# Refining a nanobody against an ArsR regulatory protein

The target is an ArsR regulatory protein from Bacteria candidate phyla, possibly a single domain of it. The binder is a 125-residue nanobody. All structures and binding outcomes here are computed predictions, and none comes from an assay.

Target sequence: MKKDYELLNKLKALSDGTRLEIVALLIEKKMCVCELSKILNMSQPRVSRHLKILTDSGILDYEKTAQKVFYSVKRKDPLNEKFFKIIKGERREKRKNKNSICLC

Starting nanobody: QVQLVESGGGSVQAGGSLRLSCVASGDTSNIKIMGWFRQAPGKEREGVAALITGNGRAYYADSVKGRFTVSLDNAKNTVYLQMNSLKPEDTALYYCAAILLLFGLSIHYDDADYWGQGTQVTVSA

This is the structural model for those sequences.
Amino acid sequence: MKKDYELLNKLKALSDGTRLEIVALLIEKKMCVCELSKILNMSQPRVSRHLKILTDSGILDYEKTAQKVFYSVKRKDPLNEKFFKIIKGERREKRKNKNSICLC
Amino acid sequence: QVQLVESGGGSVQAGGSLRLSCVASGDTSNIKIMGWFRQAPGKEREGVAALITGNGRAYYADSVKGRFTVSLDNAKNTVYLQMNSLKPEDTALYYCAAILLLFGLSIHYDDADYWGQGTQVTVSA
Repeated sequence: MKKDYELLNKLKALSDGTRLEIVALLIEKKMCVCELSKILNMSQPRVSRHLKILTDSGILDYEKTAQKVFYSVKRKDPLNEKFFKIIKGERREKRKNKNSICLC
Repeated sequence: QVQLVESGGGSVQAGGSLRLSCVASGDTSNIKIMGWFRQAPGKEREGVAALITGNGRAYYADSVKGRFTVSLDNAKNTVYLQMNSLKPEDTALYYCAAILLLFGLSIHYDDADYWGQGTQVTVSA
């Protein structure tokens, strides 16, 4: 696949509010569908559909551990890293944790 | 557009209780998180409590866990902050905030899309 088609596919995958939220969460730690479903307040089938779109575009990876599938952002991809910097934002990287509320 | 109006602030002695209210109006259906923040003079605004509107799950800053409770009344579009066992260090201007998108596992004031004007809480020793 040519680099131009790769960029287009990734941009299409990221052109959705829910998928941006999923990527932002997975930048912080890997999660299963059940965890994402709870945090996003969204059914597991809907979350799974979004995860497939993100995985097919090469933005996410997954691994099976026991009977669960854990998703993570795919590192070692220069284009992905540019998108992750934009999604994470410089401001969010510099802000102090003590002023934040953890959803953990 | 969303409008947020806080009420319930006041003065109380240490160990006392107060209940803050935040009435939301306008286009509230897209709000993902309702939050309470506070700012003492000369300090950066800090998160106090947050609630996921869809399921009512609540999260708290460590400094208020066990003392404060956030809750939502969907019928009244009102978020409450019950503050018990108040301490002088809880003295601050308290703000209600609405967040439309969740970008990560932490909620910071930079994430808020809408703010109320705040209600003062003063706790004397």

Numbering runs sequentially along each chain, without an antibody scheme. The nanobody's CDR3 loop lies against the target helix bearing Glu21, Leu25 and Glu28, and pairs backbone to backbone with the target's C-terminal tail at Ile101 and Leu103. Framework and CDR2 residues also meet this tail. Salt bridges join binder Lys32 to target Glu21, and binder Asp111 to target Arg95.

Each step makes substitutions in the nanobody and is judged against the working design, the best so far.

## Step 1: leucine in place of Gly104, tyrosine in place of His108

The predicted effect of Leu104 with Tyr108 on binding is strongly unfavorable. In CDR3, Gly104 grazes the target's Ala24, Leu25, Glu28 and Leu103, while His108 rests on its Arg95 and Asn99. The variant has no reliable pose. Leucine may crowd the glycine's space, but either substitution could be responsible.

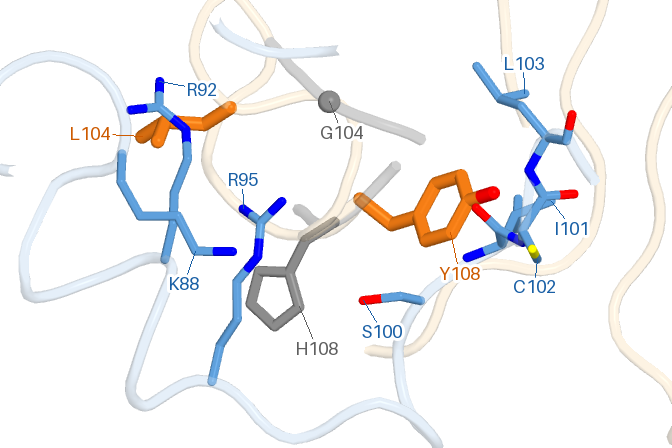
Leu104 and Tyr108 overlaid on the earlier pose near target Arg92, Arg95 and Leu103, with old side chains gray, new ones orange and target residues blue. Throughout, dashed lines are the polar contacts of just the one model drawn; a bond that most other predictions lack is treated as absent in the text.

## Step 2: aspartate in place of Tyr59, glutamate in place of Asp111

Compared with the working design, Asp59 with Glu111 is predicted to reduce affinity sharply. No dependable complex emerges. CDR2 loses an aromatic ring that lay against target Leu103, and the longer acid in CDR3 may misalign the salt bridge to target Arg95.

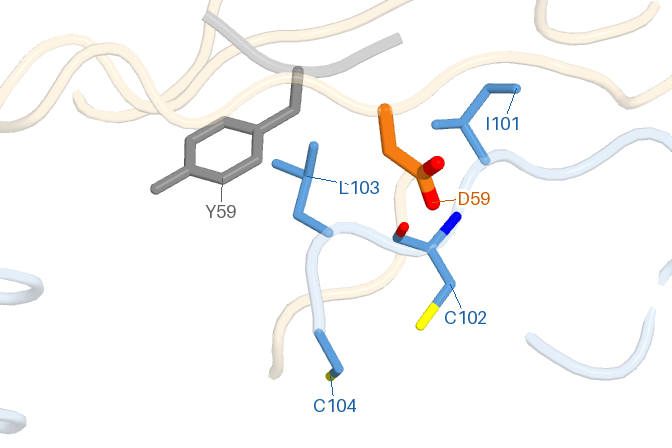
Aspartate in place of Tyr59, with target residues Ile101 to Cys104.

## Step 3: aspartate in place of His108

Predicted binding by the Asp108 variant trails that of the working design. Where histidine touched the target's Arg95 and Asn99, aspartate forms a salt bridge with Arg95 and touches Ser100. Binder Gly54 also gains a backbone hydrogen bond to target Asn41. These contacts do not explain the decline.

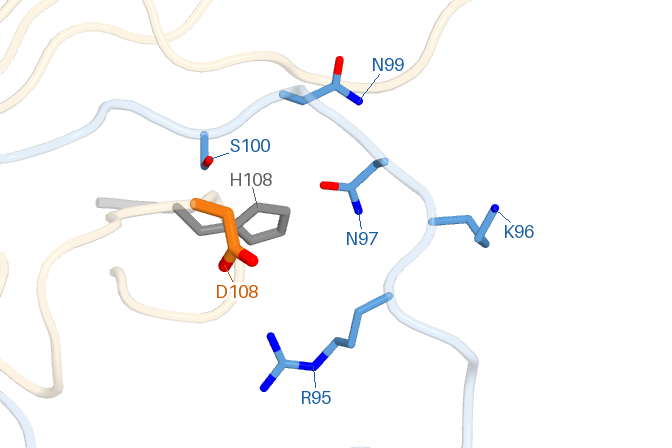
Aspartate in place of His108, with target Arg95, Asn99 and Ser100.

## Step 4: glutamate in place of Tyr59, tryptophan in place of Asp110

The computed verdict on Glu59 with Trp110 is very unfavorable. The variant cannot be placed with confidence. An acid again replaces the ring beside hydrophobic target Leu103, and CDR3 loses a negative charge next to target Arg91. Either could be costly.

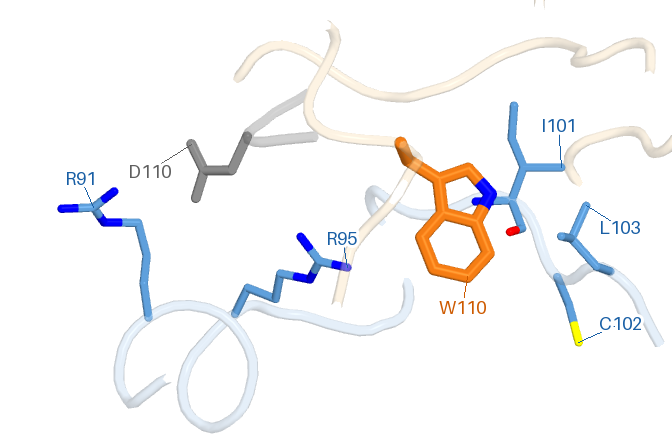
Tryptophan in place of Asp110, overlaid on the earlier pose near target Arg91 and Arg95.

## Step 5: threonine in place of Leu102, tyrosine in place of Gly104

Thr102 with Tyr104 is expected to weaken binding greatly. In CDR3, Leu102 lies against the target's Leu25 and Leu103, with its backbone bonded to Glu21. The variant yields no trustworthy pose, perhaps because threonine offers less hydrophobic surface or because tyrosine cannot fit.

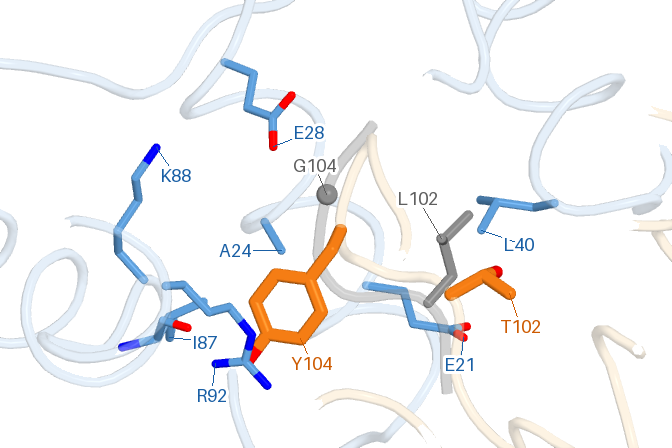
Thr102 and Tyr104 overlaid on the earlier pose near target Glu21, Ala24 and Glu28.

## Step 6: tryptophan in place of Arg57, isoleucine in place of Leu102

Modelled binding by the Trp57/Ile102 variant surpasses that of the working design. In CDR2, arginine only brushed target Lys38, whereas tryptophan packs against it, plausibly removing a repulsion between like charges. Ile102 keeps the backbone bond to target Glu21 but moves its packing from the target's Leu25 and Leu103 to Ile39. Both substitutions carry forward.

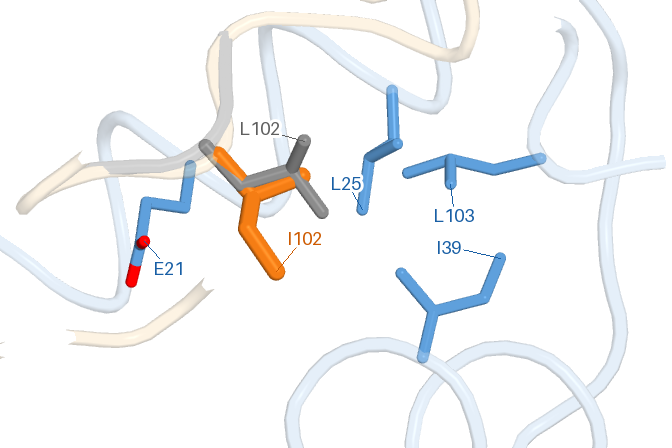
Isoleucine in place of Leu102, with target Glu21, Leu25, Ile39 and Leu103.

## Step 7: glutamate in place of Ser106

The predicted effect of Glu106 is neutral. Like the serine, this CDR3 residue hydrogen-bonds to target Ser100 and, through its backbone, to target Arg95. It adds packing on the target's Asn97 and Cys102, while binder His108 leaves target Asn99. Serine stays in the working design.

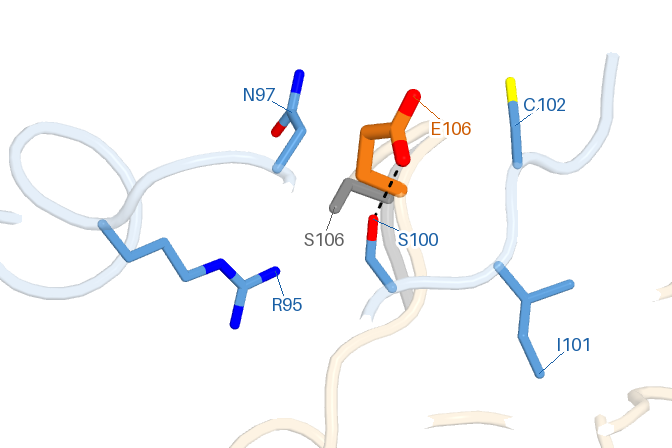
Glutamate in place of Ser106, with target Arg95, Asn97, Ser100 and Cys102.

## Step 8: arginine in place of Lys32 and of Leu101

Relative to the working design, the two arginines are predicted to enhance affinity. In CDR1, Arg32 keeps the salt bridge to target Glu21 and reaches the backbone of target Leu40. In CDR3, leucine merely rested on Glu21, whereas Arg101 also forms a salt bridge with it and touches target Gly17. Binder Ile33 gains contact with target Leu103, and binder Phe103 loses target Ile87.

Surrounding an acid with positive charge is a likely benefit, though the substitutions' shares are unknown. Both carry forward.

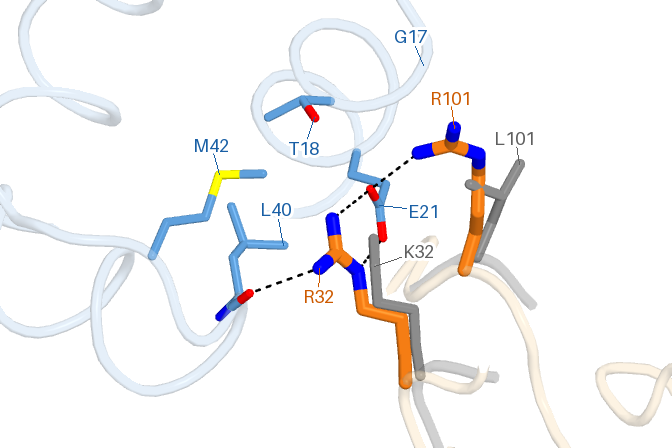
Arg32 and Arg101 with target Gly17, Glu21 and Leu40.

## Step 9: leucine in place of Ile102

Predicted binding by the Leu102 variant falls behind the working design. The side chain leaves target Ile39 for Leu25. Despite added contacts from the two arginines, binder Phe103 loses target Glu21 and binder Ser106 loses its backbone bond to target Arg95. This lone reversal suggests that isoleucine's branching seats the loop better, and Ile102 stays.

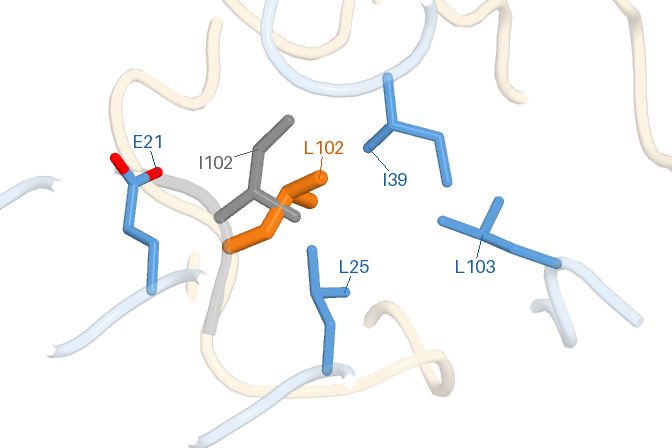
Leucine in place of Ile102, with target Glu21, Leu25 and Ile39.

## Step 10: histidine in place of Gly54, phenylalanine in place of Tyr59

The computed call on His54 with Phe59 is unfavorable. In CDR2, glycine scarcely reaches target Asn41, while histidine packs against it and forms a hydrogen bond. Phenylalanine retains tyrosine's contact with target Leu103. The contacts leave the loss unexplained.

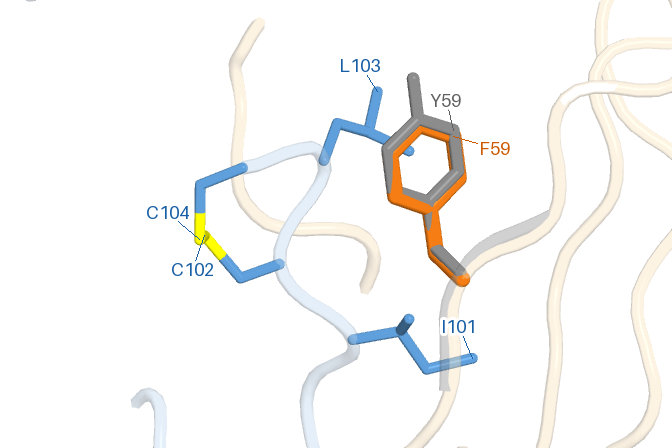
Phenylalanine in place of Tyr59, with target residues Ile101 to Cys104.

## Step 11: leucine in place of Gly54

Leu54 is predicted to lower affinity relative to the working design. It too adds packing on target Asn41, and here no second substitution shares the blame. The loop may need a backbone shape that glycine adopts most easily.

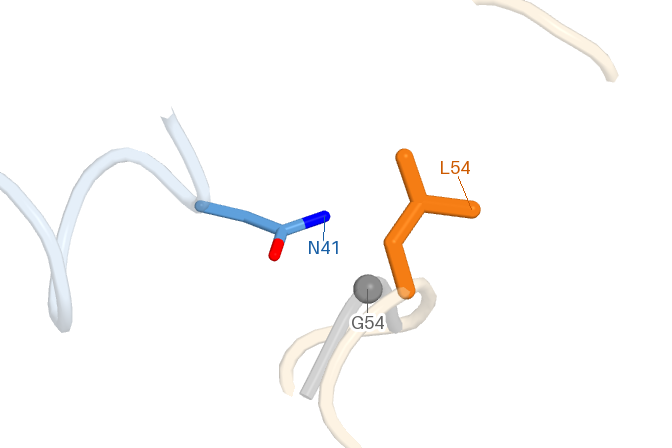
Leucine in place of Gly54, with target Asn41.

## Step 12: tyrosine in place of Arg32, serine in place of Gly54

Modelled binding by the Tyr32/Ser54 variant lags far behind the working design. Its pose is unresolved. Tyrosine cannot reproduce arginine's salt bridge to target Glu21, and even serine may restrict the backbone at position 54.

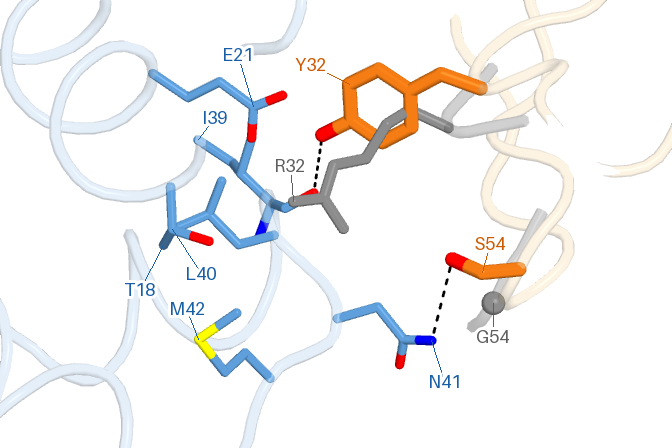
Tyr32 and Ser54 with target Glu21, Leu40 and Asn41.

## Step 13: lysine in place of Tyr59, serine in place of Phe103

The predicted effect of Lys59 with Ser103 is neutral. Lysine still lies along target Leu103 and adds a hydrogen bond to the backbone of target Cys104. In CDR3, serine trades phenylalanine's packing on the target's Leu20, Glu21, Ala24 and Arg92 for hydrogen bonds to Arg92.

Elsewhere, binder Trp57 and Ile102 gain packing, while binder Arg101 loses its salt bridge and binder Ile33 its contact. Gains and losses seem to cancel, and neither substitution is kept.

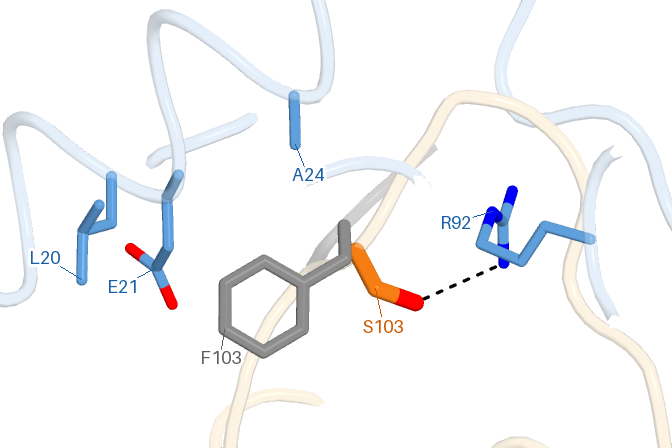
Serine in place of Phe103, with target Leu20, Glu21, Ala24 and Arg92.

## Step 14: leucine in place of Asn55, asparagine in place of Asp111

Leu55 with Asn111 is expected to cut affinity steeply. No credible pose results. Leucine cannot make the CDR2 asparagine's hydrogen bond to the backbone of target Lys38. Asn111 lacks the charge behind aspartate's salt bridges, which now reach both Arg92 and Arg95 on the target. Either loss may matter.

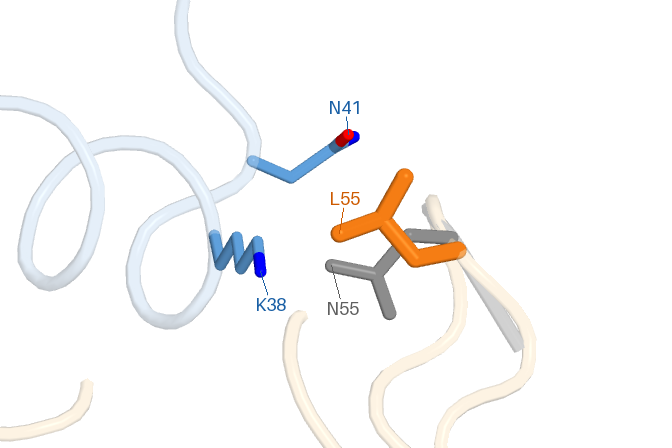
Leucine in place of Asn55, overlaid on the earlier pose near target Lys38 and Asn41.

## Step 15: asparagine in place of Ile102, methionine in place of Gly104

Predicted binding by the Asn102/Met104 variant falls far short of the working design. Its placement is uncertain. As in step 5, a polar residue replaces a hydrophobic one, here beside target Ile39, while position 104 gains bulk. The two effects cannot be separated.

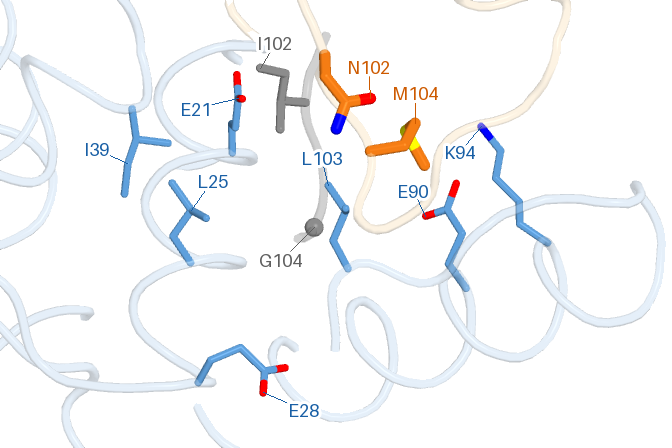
Asn102 and Met104 with target Glu21, Leu25, Glu28 and Ile39.

## Step 16: serine in place of Gly104

The computed call on Ser104 is favorable. Glycine only skimmed the target's Leu25, Glu28 and Leu103, whereas serine hydrogen-bonds to Glu28. Binder His108 loses its contact with target Asn99. A small hydroxyl side chain apparently suits a space where leucine, tyrosine and methionine may have been too large. Ser104 carries forward.

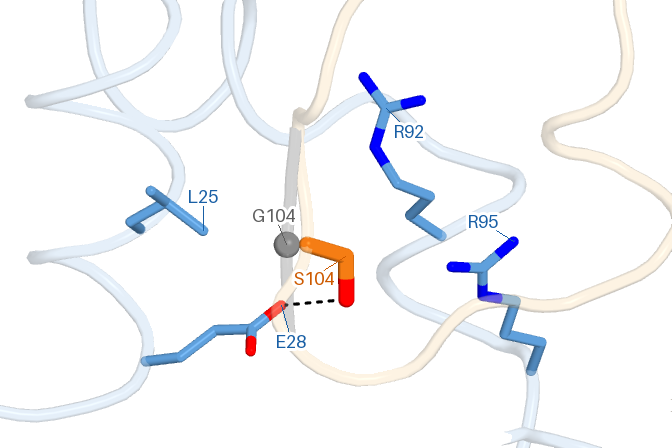
Serine in place of Gly104, with target Leu25 and Glu28.

## Step 17: isoleucine in place of Ser106

Against the working design, Ile106 is predicted to reduce affinity. Serine's hydrogen bonds to the target's Arg95, Asn97 and Ser100 give way to packing on Lys96 and Cys102. Binder Asp110 also loses a salt bridge to target Arg91. Since glutamate preserved hydrogen bonding here and was tolerated, polarity seems to matter more than size. Serine stays.

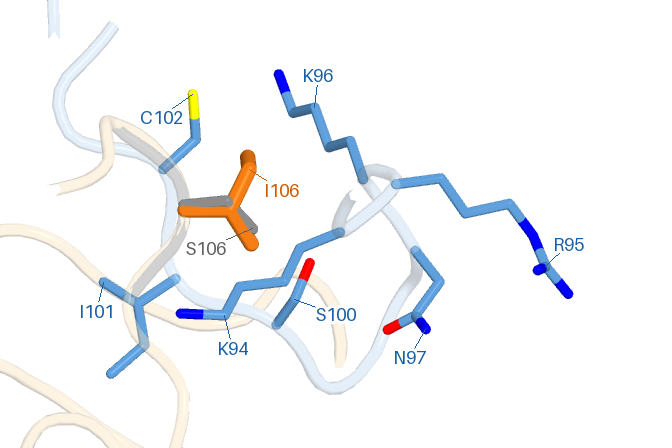
Isoleucine in place of Ser106, with target Arg95, Lys96, Ser100 and Cys102.

## The resulting design

The best design comes from step 16 and differs from the start at Arg32, Trp57, Arg101, Ile102 and Ser104. It has a confidently modelled interface and is predicted to bind far better than the starting nanobody.

Final nanobody: QVQLVESGGGSVQAGGSLRLSCVASGDTSNIRIMGWFRQAPGKEREGVAALITGNGWAYYADSVKGRFTVSLDNAKNTVYLQMNSLKPEDTALYYCAAILRIFSLSIHYDDADYWGQGTQVTVSA

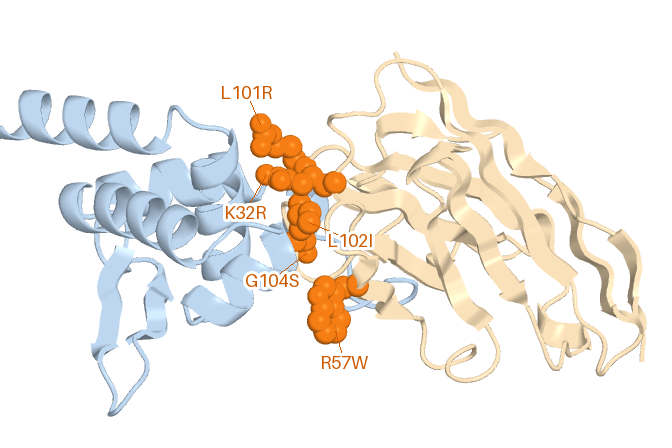
The final complex, with the target pale blue, the binder pale orange and the changed side chains as orange spheres.

## What this target wants from a binder

The predictions favor CDR3 as the core of the interface, with binder Leu105 and Ile107 pairing their backbones with the target's tail, and framework residues holding target Asn99. Lone substitutions support isoleucine at binder position 102 against target Ile39, serine at 104 toward target Glu28, and a polar residue at 106. They also favor retaining binder Gly54 and His108.

Paired substitutions give more tentative support to arginines at binder positions 32 and 101 around target Glu21, and to tryptophan at 57 against target Lys38. They also suggest keeping binder Asn55, along with the aspartates at 110 and 111 that face the target's arginines. Binder positions 59 and 103 allow some variation, at least as the lysine and serine pair.

The predictions argue against bulk at binder position 104, polar residues at 102 and acids at 59, although each was tried only alongside another substitution. Extra contacts alone are a poor guide: at positions 54 and 108, new ones come with weaker predicted binding.